# Mutating a nanobody against an EthD domain-containing protein

The starting design is a 123-residue nanobody that sits against a helix and neighbouring strands of its target, an EthD domain-containing protein from Chloroflexota.

Target sequence: MVKVIALYRVPLDPEAFERWYVQHLARIERIPHLRRVEVSRIWGTPAGASPFHLMVEMYFEDRAALEAALRSPEAAEASADLARAMAGQVLVMFADAFEEERSVGG

Starting nanobody: QVQLQESGGGLVQAGGSLRLSCTTSGRNVRLLLVSWFRQAPGEEREFVGAITADGDFIDYADSVKGRFTISRDNAKNTFYLQMNSLKTEDTAVYYCAAFVLDLSTGRPRKQYWGQGTQVTVSS

Folding the sequences together gives this model.
């Protein structure tokens, strides 16, 4: 699997962020080849408060599926919405996703 | 834990109408977004439309815009898909899905899916 990671900074106006974010999810759901969306609410670090509020991970079967999705008008609309609303407030990254299933020493 | 149940599917002639229902249930959850998808045999699942749980925002796929309408009841636990001017290409299994916030734990948010309801449009 591969994924797109959107990492959102703590918003100045949490209620406005939540309202935008839910509408943004509706745009994400239109994206072809999207397999799964995971949402993590970030609540701290070992050193205390976190500068980040929310992490959204969007899963695709493989890099070819992600590339096809990124060429779609639906992904272009979602990217434009993100850029307009969250410039400087979100980090977007691509990653390979796999699990470490081995026991240490086993 | 959230459960979603679709109903209202069936056989209808082209040009006809159907209304699908999605009933949501669960303790200590807040709905964020309710969506309708459909899947014909051999096809990928296709987005149909979505409504925010508060009703502020509604969006539709281009293929159904002007023919389908999403709404909800006053109790905010039943969501409807009104399908008008049905075409044979609307034949599919229709699913409702929801993103929720679990109020007891807050994490993780995930999308829940119903079992689906068959819609068949004959000419």
């Amino acid at each position: 699997m591969v994924k797109v990671i959107a990492l959102y900074r703590v918003p100045l106006d949490p209620e406005a962020f939540e309202r935008w974010y839910v509408q943004h999810l509706a745009r994400i759901e239109r994206i072809p080849h999207l397999r799964r969306v995971e949402v993590s609410r970030i609540w701290g670090t070992p050193a205390g408060a976190s500068p980040f509020h929310l992490m959204v991970e969007m899963y695709f079967e493989d890099r070819a599926a992600l590339e096809a999705a990124l060429r779609s008008p639906e992904a272009a609309e979602a990217s434009a919405d993100l850029a307009r609303a969250m410039a400087g407030q979100v980090l977007v990254m691509f990653a390979d996703a796999f699990e470490e299933e081995r026991s240490v020493g086993g | 834990q959230v459960q979603l149940q679709e109903s209202g599917g069936g056989l209808v002639q082209a040009g006809g109408s159907l209304r699908l229902s999605c009933t949501t249930s669960g303790r200590n959850v807040r709905l964020l977004l309710v969506s309708w998808f459909r899947q014909a045999p051999g096809e990928e699942r296709e987005f149909v439309g979505a409504i925010t749980a508060d009703g502020d925002f509604i969006d539709y796929a281009d293929s159904v815009k002007g023919r389908f309408t999403i709404s909800r009841d006053n109790a905010k636990n039943t969501f409807y898909l009104q399908m008008n001017s049905l075409k044979t290409e609307d034949t599919a299994v229709y699913y409702c899905a929801a993103f929720v916030l679990d109020l007891s734990t807050g994490r993780p948010r995930k999308q829940y899916w119903g079992q689906g309801t068959q819609v068949t449009v004959s000419s």

Numbering is sequential along each chain, not by an antibody scheme. The binder's CDR1 and CDR2 loops cover the target helix around Val22 and Ala26, while CDR3 reaches the strand carrying Val37 and Val39. Framework and loop residues together surround target Glu29, and binder Asp59 and Arg109 form salt bridges with target Arg30 and Glu18, respectively.

All structures and binding outcomes here are computer predictions, not measurements. Each round mutates the parent sequence, meaning the best design so far.

## Round 1

Problem: Does F57N, in CDR2, improve predicted binding?

Solution: No, it makes it far worse. Binder Phe57 rests against target Gln23 and Ala26, and with asparagine no reliable complex emerges. A small polar amide probably cannot replace the ring's broad surface.

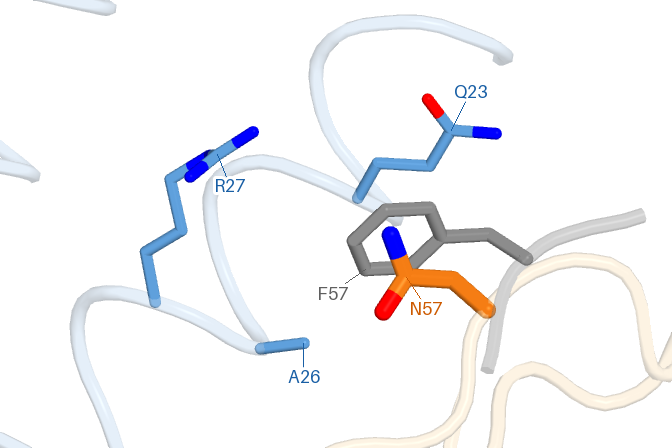
F57N, with the old side chain gray, the new one orange, and target Gln23, Ala26 and Arg27 blue. These views use one predicted model apiece and draw its polar contacts as dashes; the discussion ignores those that don't recur across predictions.

## Round 2

Problem: Is S35D, in CDR1, likely to strengthen binding?

Solution: No, predicted binding weakens greatly. Binder Ser35 hydrogen-bonds to target Glu29. Aspartate leaves the docking uncertain, plausibly because it brings two negative charges together.

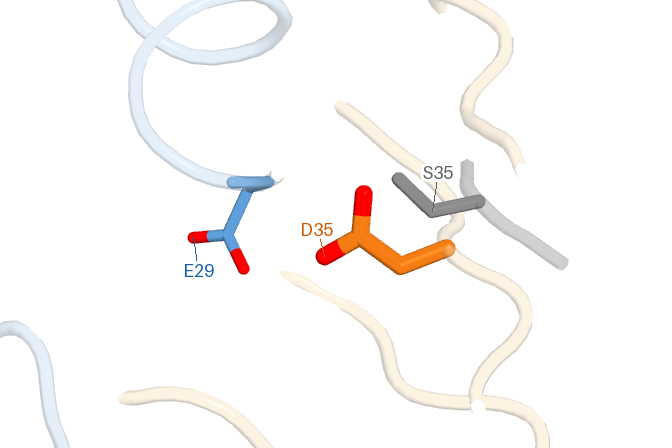
S35D beside target Glu29.

## Round 3

Problem: How is modelled binding affected by D56L, in CDR2?

Solution: Negatively. Binder Asp56 has no stable target contact, yet with leucine the nanobody cannot be placed reliably. The contacts do not explain this loss.

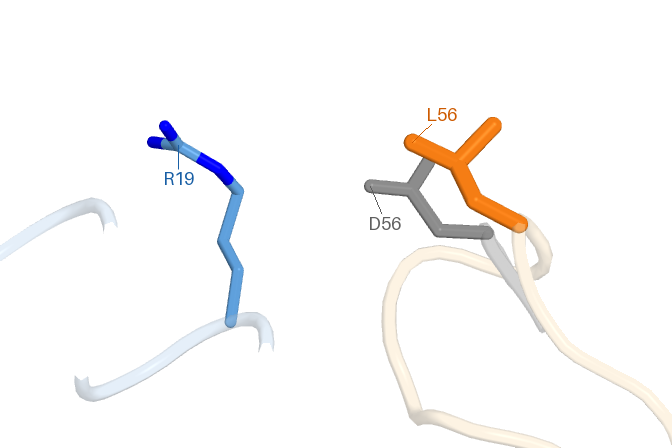
D56L with target Arg19.

## Round 4

Problem: F99R, in CDR3: good idea or bad idea?

Solution: Bad idea; predicted binding drops sharply. Binder Phe99 lies against target Leu25, Glu29 and Val37, whereas arginine yields no convincing pose. Although it could pair with the glutamate, its charge probably suits the hydrophobic neighbours poorly.

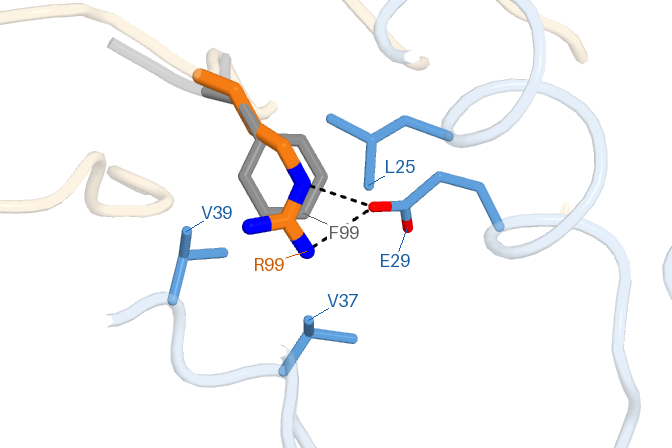
F99R among target Leu25, Glu29, Val37 and Val39.

## Round 5

Problem: Does F57I improve computed binding?

Solution: No, it makes it much worse. The ring's contact with target Gln23 and Ala26 gives way to an uncertain pose. Isoleucine is hydrophobic too, so a flat aromatic shape seems to matter.

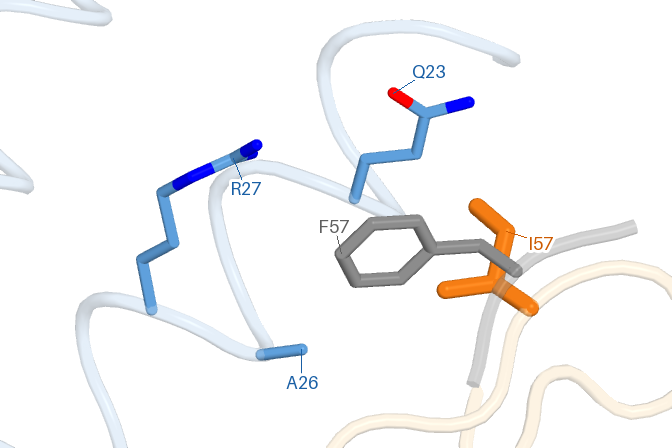
F57I beside target Gln23, Ala26 and Arg27.

## Round 6

Problem: Is F57Y likely to strengthen binding?

Solution: Yes, the prediction improves. Tyrosine keeps the packing against target Gln23 and Ala26, and binder Pro108 gains contact with target Val39 and Arg41. The ring apparently preserves the fit, while its hydroxyl may suit the polar surroundings. F57Y joins the parent sequence.

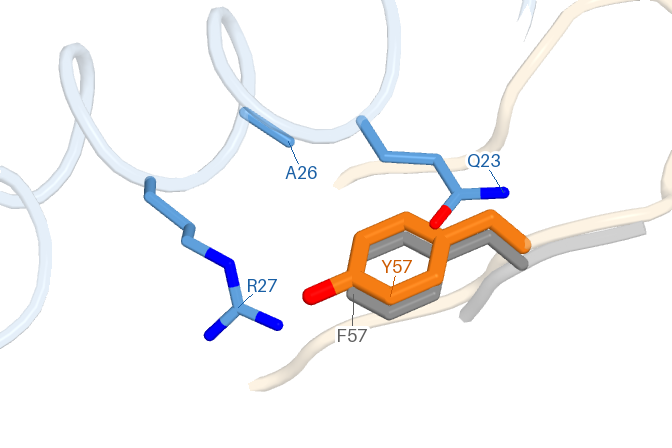
F57Y beside target Gln23, Ala26 and Arg27.

## Round 7

Problem: How is predicted binding affected by F99M?

Solution: Very negatively. Replacing the ring that meets target Leu25, Glu29 and Val37 leaves no dependable docking. Methionine is nonpolar but may be too slender and flexible here.

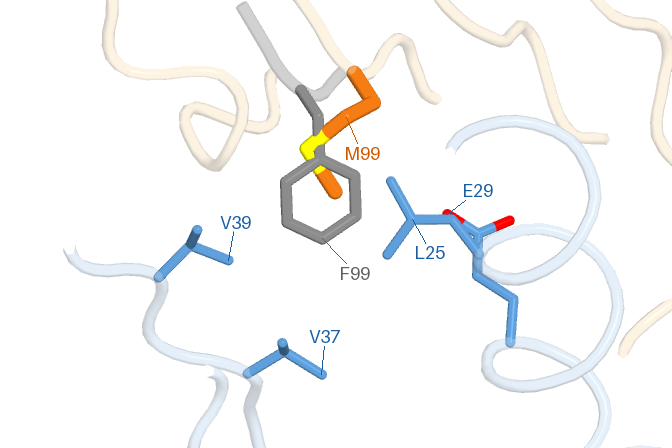
F99M among target Leu25, Glu29, Val37 and Val39.

## Round 8

Problem: R107I, in CDR3: good idea or bad idea?

Solution: Neither, really; predicted binding holds steady. Binder Arg107 touches target Trp43, while isoleucine finds no lasting partner, and binder Pro108 loses target Arg41. These contacts seem dispensable. The parent sequence stays unchanged.

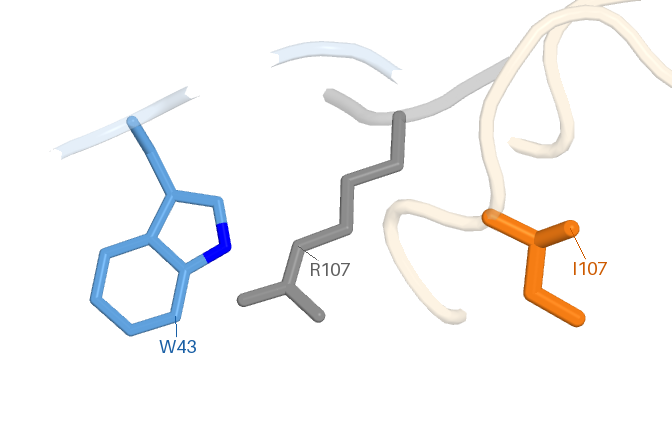
R107I with target Trp43.

## Round 9

Problem: Does S35Y improve modelled binding?

Solution: No, it makes it far worse. Serine's hydrogen bond to target Glu29 gives way to an unresolved interface. Tyrosine also carries a hydroxyl, but on a ring that is probably too bulky.

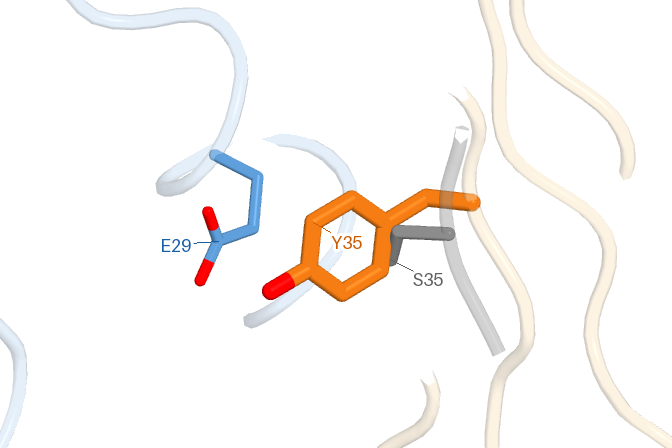
S35Y beside target Glu29.

## Round 10

Problem: Is F99L likely to strengthen binding?

Solution: No, it is predicted to weaken it severely. Leucine gives no trustworthy pose. Its shorter, branched side chain presumably cannot span target Leu25, Glu29 and Val37 as phenylalanine does.

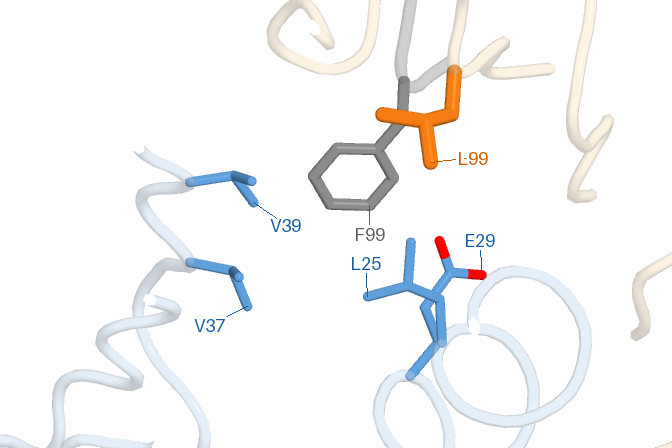
F99L among target Leu25, Glu29, Val37 and Val39.

## Round 11

Problem: How is computed binding affected by S35K?

Solution: Very negatively. Lysine could in principle turn serine's hydrogen bond with target Glu29 into a salt bridge, but the docking becomes unreliable. Its length probably outweighs its complementary charge.

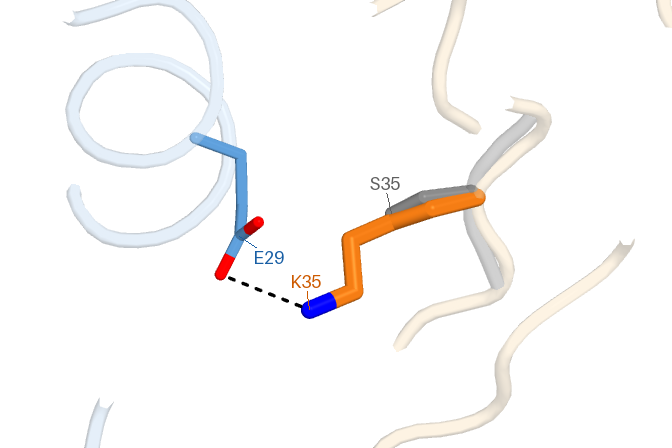
S35K beside target Glu29.

## Round 12

Problem: L33A, in CDR1: good idea or bad idea?

Solution: Bad idea; expected binding falls steeply. Binder Leu33 covers Val22, Leu25 and Ala26 on the target helix. With alanine no clear pose remains, likely because a methyl group cannot cover this hydrophobic patch.

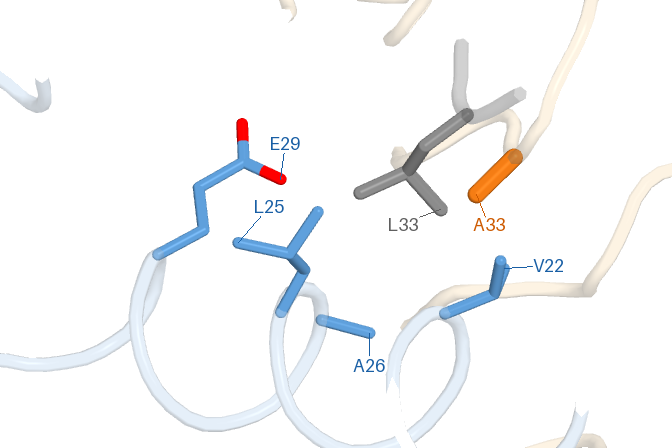
L33A with target Val22, Leu25, Ala26 and Glu29.

## Round 13

Problem: Does G106Q, in CDR3, improve predicted binding?

Solution: No, it makes it worse. Binder Gly106 grazes target Arg41, while glutamine makes no consistent contact. The binder's Arg30 also loses a salt bridge to target Glu18, and binder Pro108 leaves target Arg41. Glycine may allow a loop shape that glutamine disfavors.

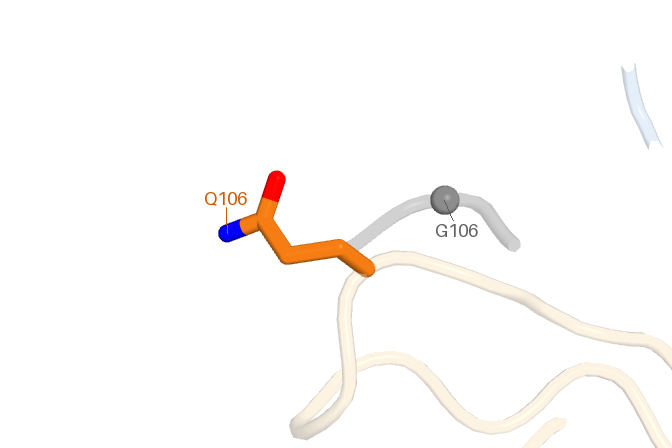
G106Q, with the old binder laid onto the new pose and no target residue near enough to draw.

## Round 14

Problem: Is F99W likely to strengthen binding?

Solution: Yes, predicted binding improves. Tryptophan keeps contact with target Leu25 and Val37, reaches Val39 and hydrogen-bonds to Glu29. Its larger ring system and NH donor appear to suit a hydrophobic patch bordered by an acid.

Elsewhere, binder Arg109 gains contact with target Tyr21 and regains its starting salt bridge to Glu18. The improvement comes even though binder Pro108 loses target Val39 and binder Asp62 approaches the like-charged target Glu74. F99W joins F57Y in the parent sequence.

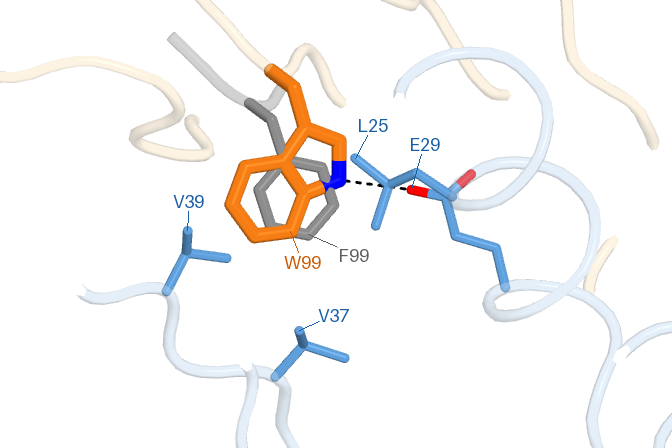
F99W among target Leu25, Glu29, Val37 and Val39.

## Round 15

Problem: How is modelled binding affected by S35R?

Solution: Very negatively. Arginine leaves the nanobody without a credible placement. Like lysine, it probably cannot fit where serine bonds to target Glu29.

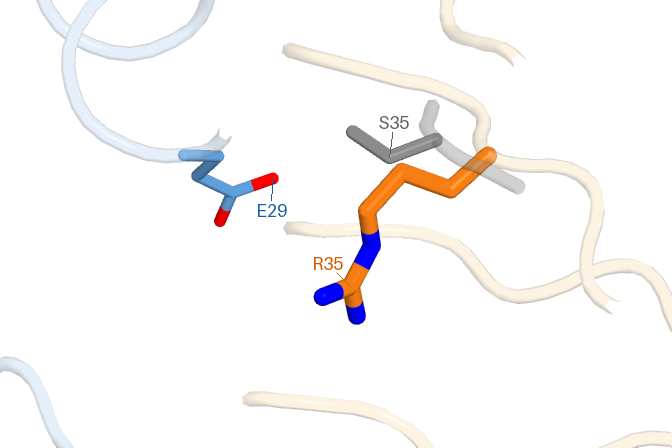
S35R beside target Glu29.

## Round 16

Problem: S35K, now alongside binder Trp99: good idea or bad idea?

Solution: Bad idea; predicted binding again drops sharply. Trading serine's bond to target Glu29 for lysine still gives an uncertain complex, suggesting that tryptophan opens no room for a long side chain.

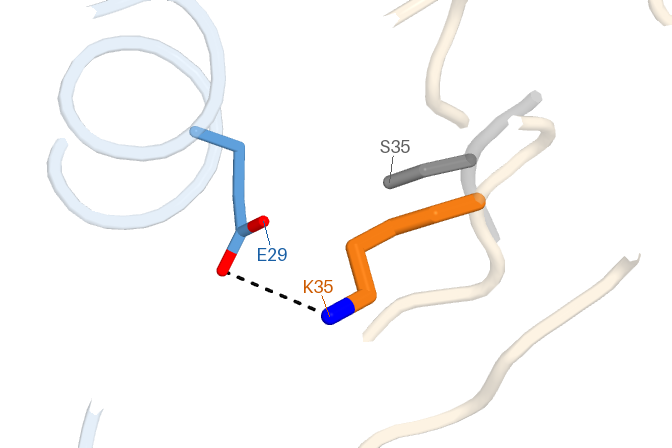
S35K beside target Glu29.

## Round 17

Problem: Does Y57T improve computed binding?

Solution: No, it makes it far worse. Binder Tyr57 now lies across target Gln23, Ala26 and Arg27, whereas threonine only brushes Gln23. Binder Glu44, in the framework, also loses its hydrogen bond to the backbone of target His33. A hydroxyl without the ring seems insufficient.

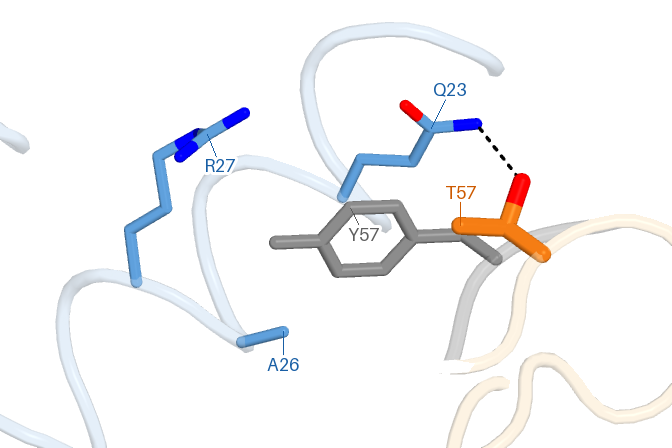
Y57T beside target Gln23, Ala26 and Arg27.

## Round 18

Problem: Is P108A, in CDR3, likely to strengthen binding?

Solution: Yes, the prediction improves. Binder Pro108 leans on target Arg41 and alanine has no persistent contact, so the contacts do not explain the gain. Removing proline's backbone constraint may let the loop settle better. P108A enters the parent sequence.

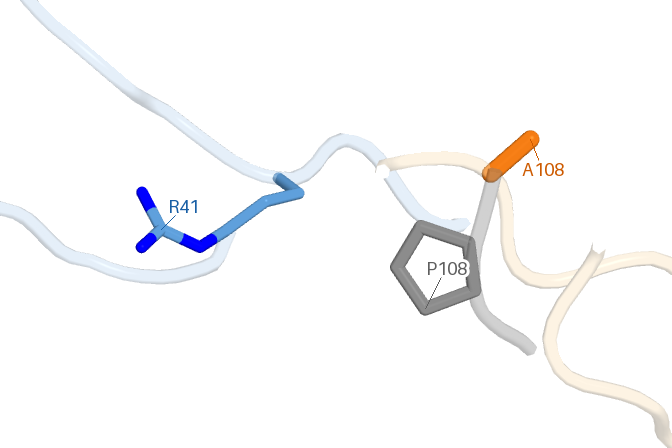
P108A with target Arg41.

## Round 19

Problem: How is predicted binding affected by R107N?

Solution: It isn't, really. Arginine and asparagine both just skim target Arg41, which suggests a peripheral position. Binder Arg109 gains contact with target Leu54 without evident benefit, and the mutation is not kept.

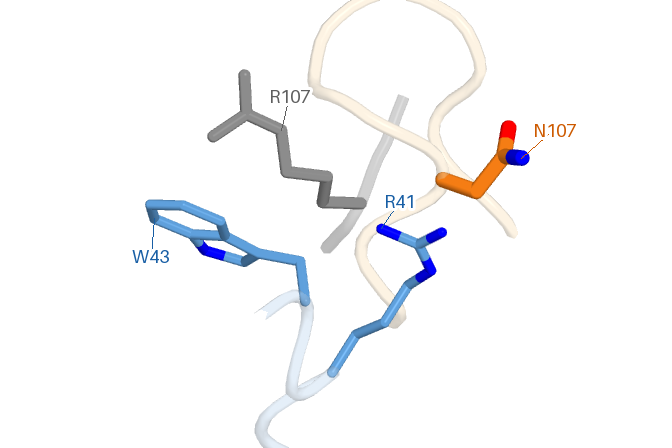
R107N with target Arg41 and Trp43.

## The final design and what the target wants

The best design is F57Y/F99W/P108A. It has a confidently modelled interface and is predicted to bind far better than the start.

Final sequence: QVQLQESGGGLVQAGGSLRLSCTTSGRNVRLLLVSWFRQAPGEEREFVGAITADGDYIDYADSVKGRFTISRDNAKNTFYLQMNSLKTEDTAVYYCAAWVLDLSTGRARKQYWGQGTQVTVSS

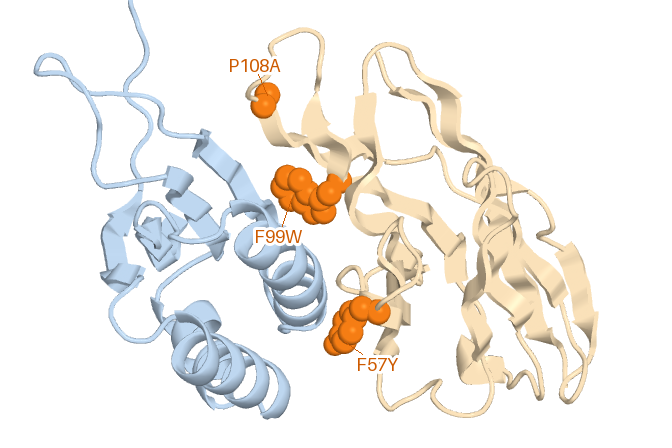
The final complex, with the target pale blue, the binder pale orange and the side chains that differ from the start as orange spheres.

The predictions favor aromatic side chains at binder positions 57 and 99. Of those tried, tyrosine does best at 57, along the target helix, and tryptophan at 99, between helix and strand. Binder Leu33 appears to supply needed hydrophobic bulk, and position 35 favors small, neutral serine bonded to target Glu29.

That glutamate also meets binder Phe37, Phe47, Trp99 and Gln111. Salt bridges link binder Asp59 and Asp62 to target Arg30, and binder Arg109 to target Glu18, though no round tests them directly. In CDR3, the predictions prefer glycine to glutamine at 106 and alanine to proline at 108, and tolerate both changes at 107.

They argue against non-aromatic residues at binder positions 57 and 99, against shrinking Leu33 to alanine, and against bulk or charge at 35, even a charge that complements the target's.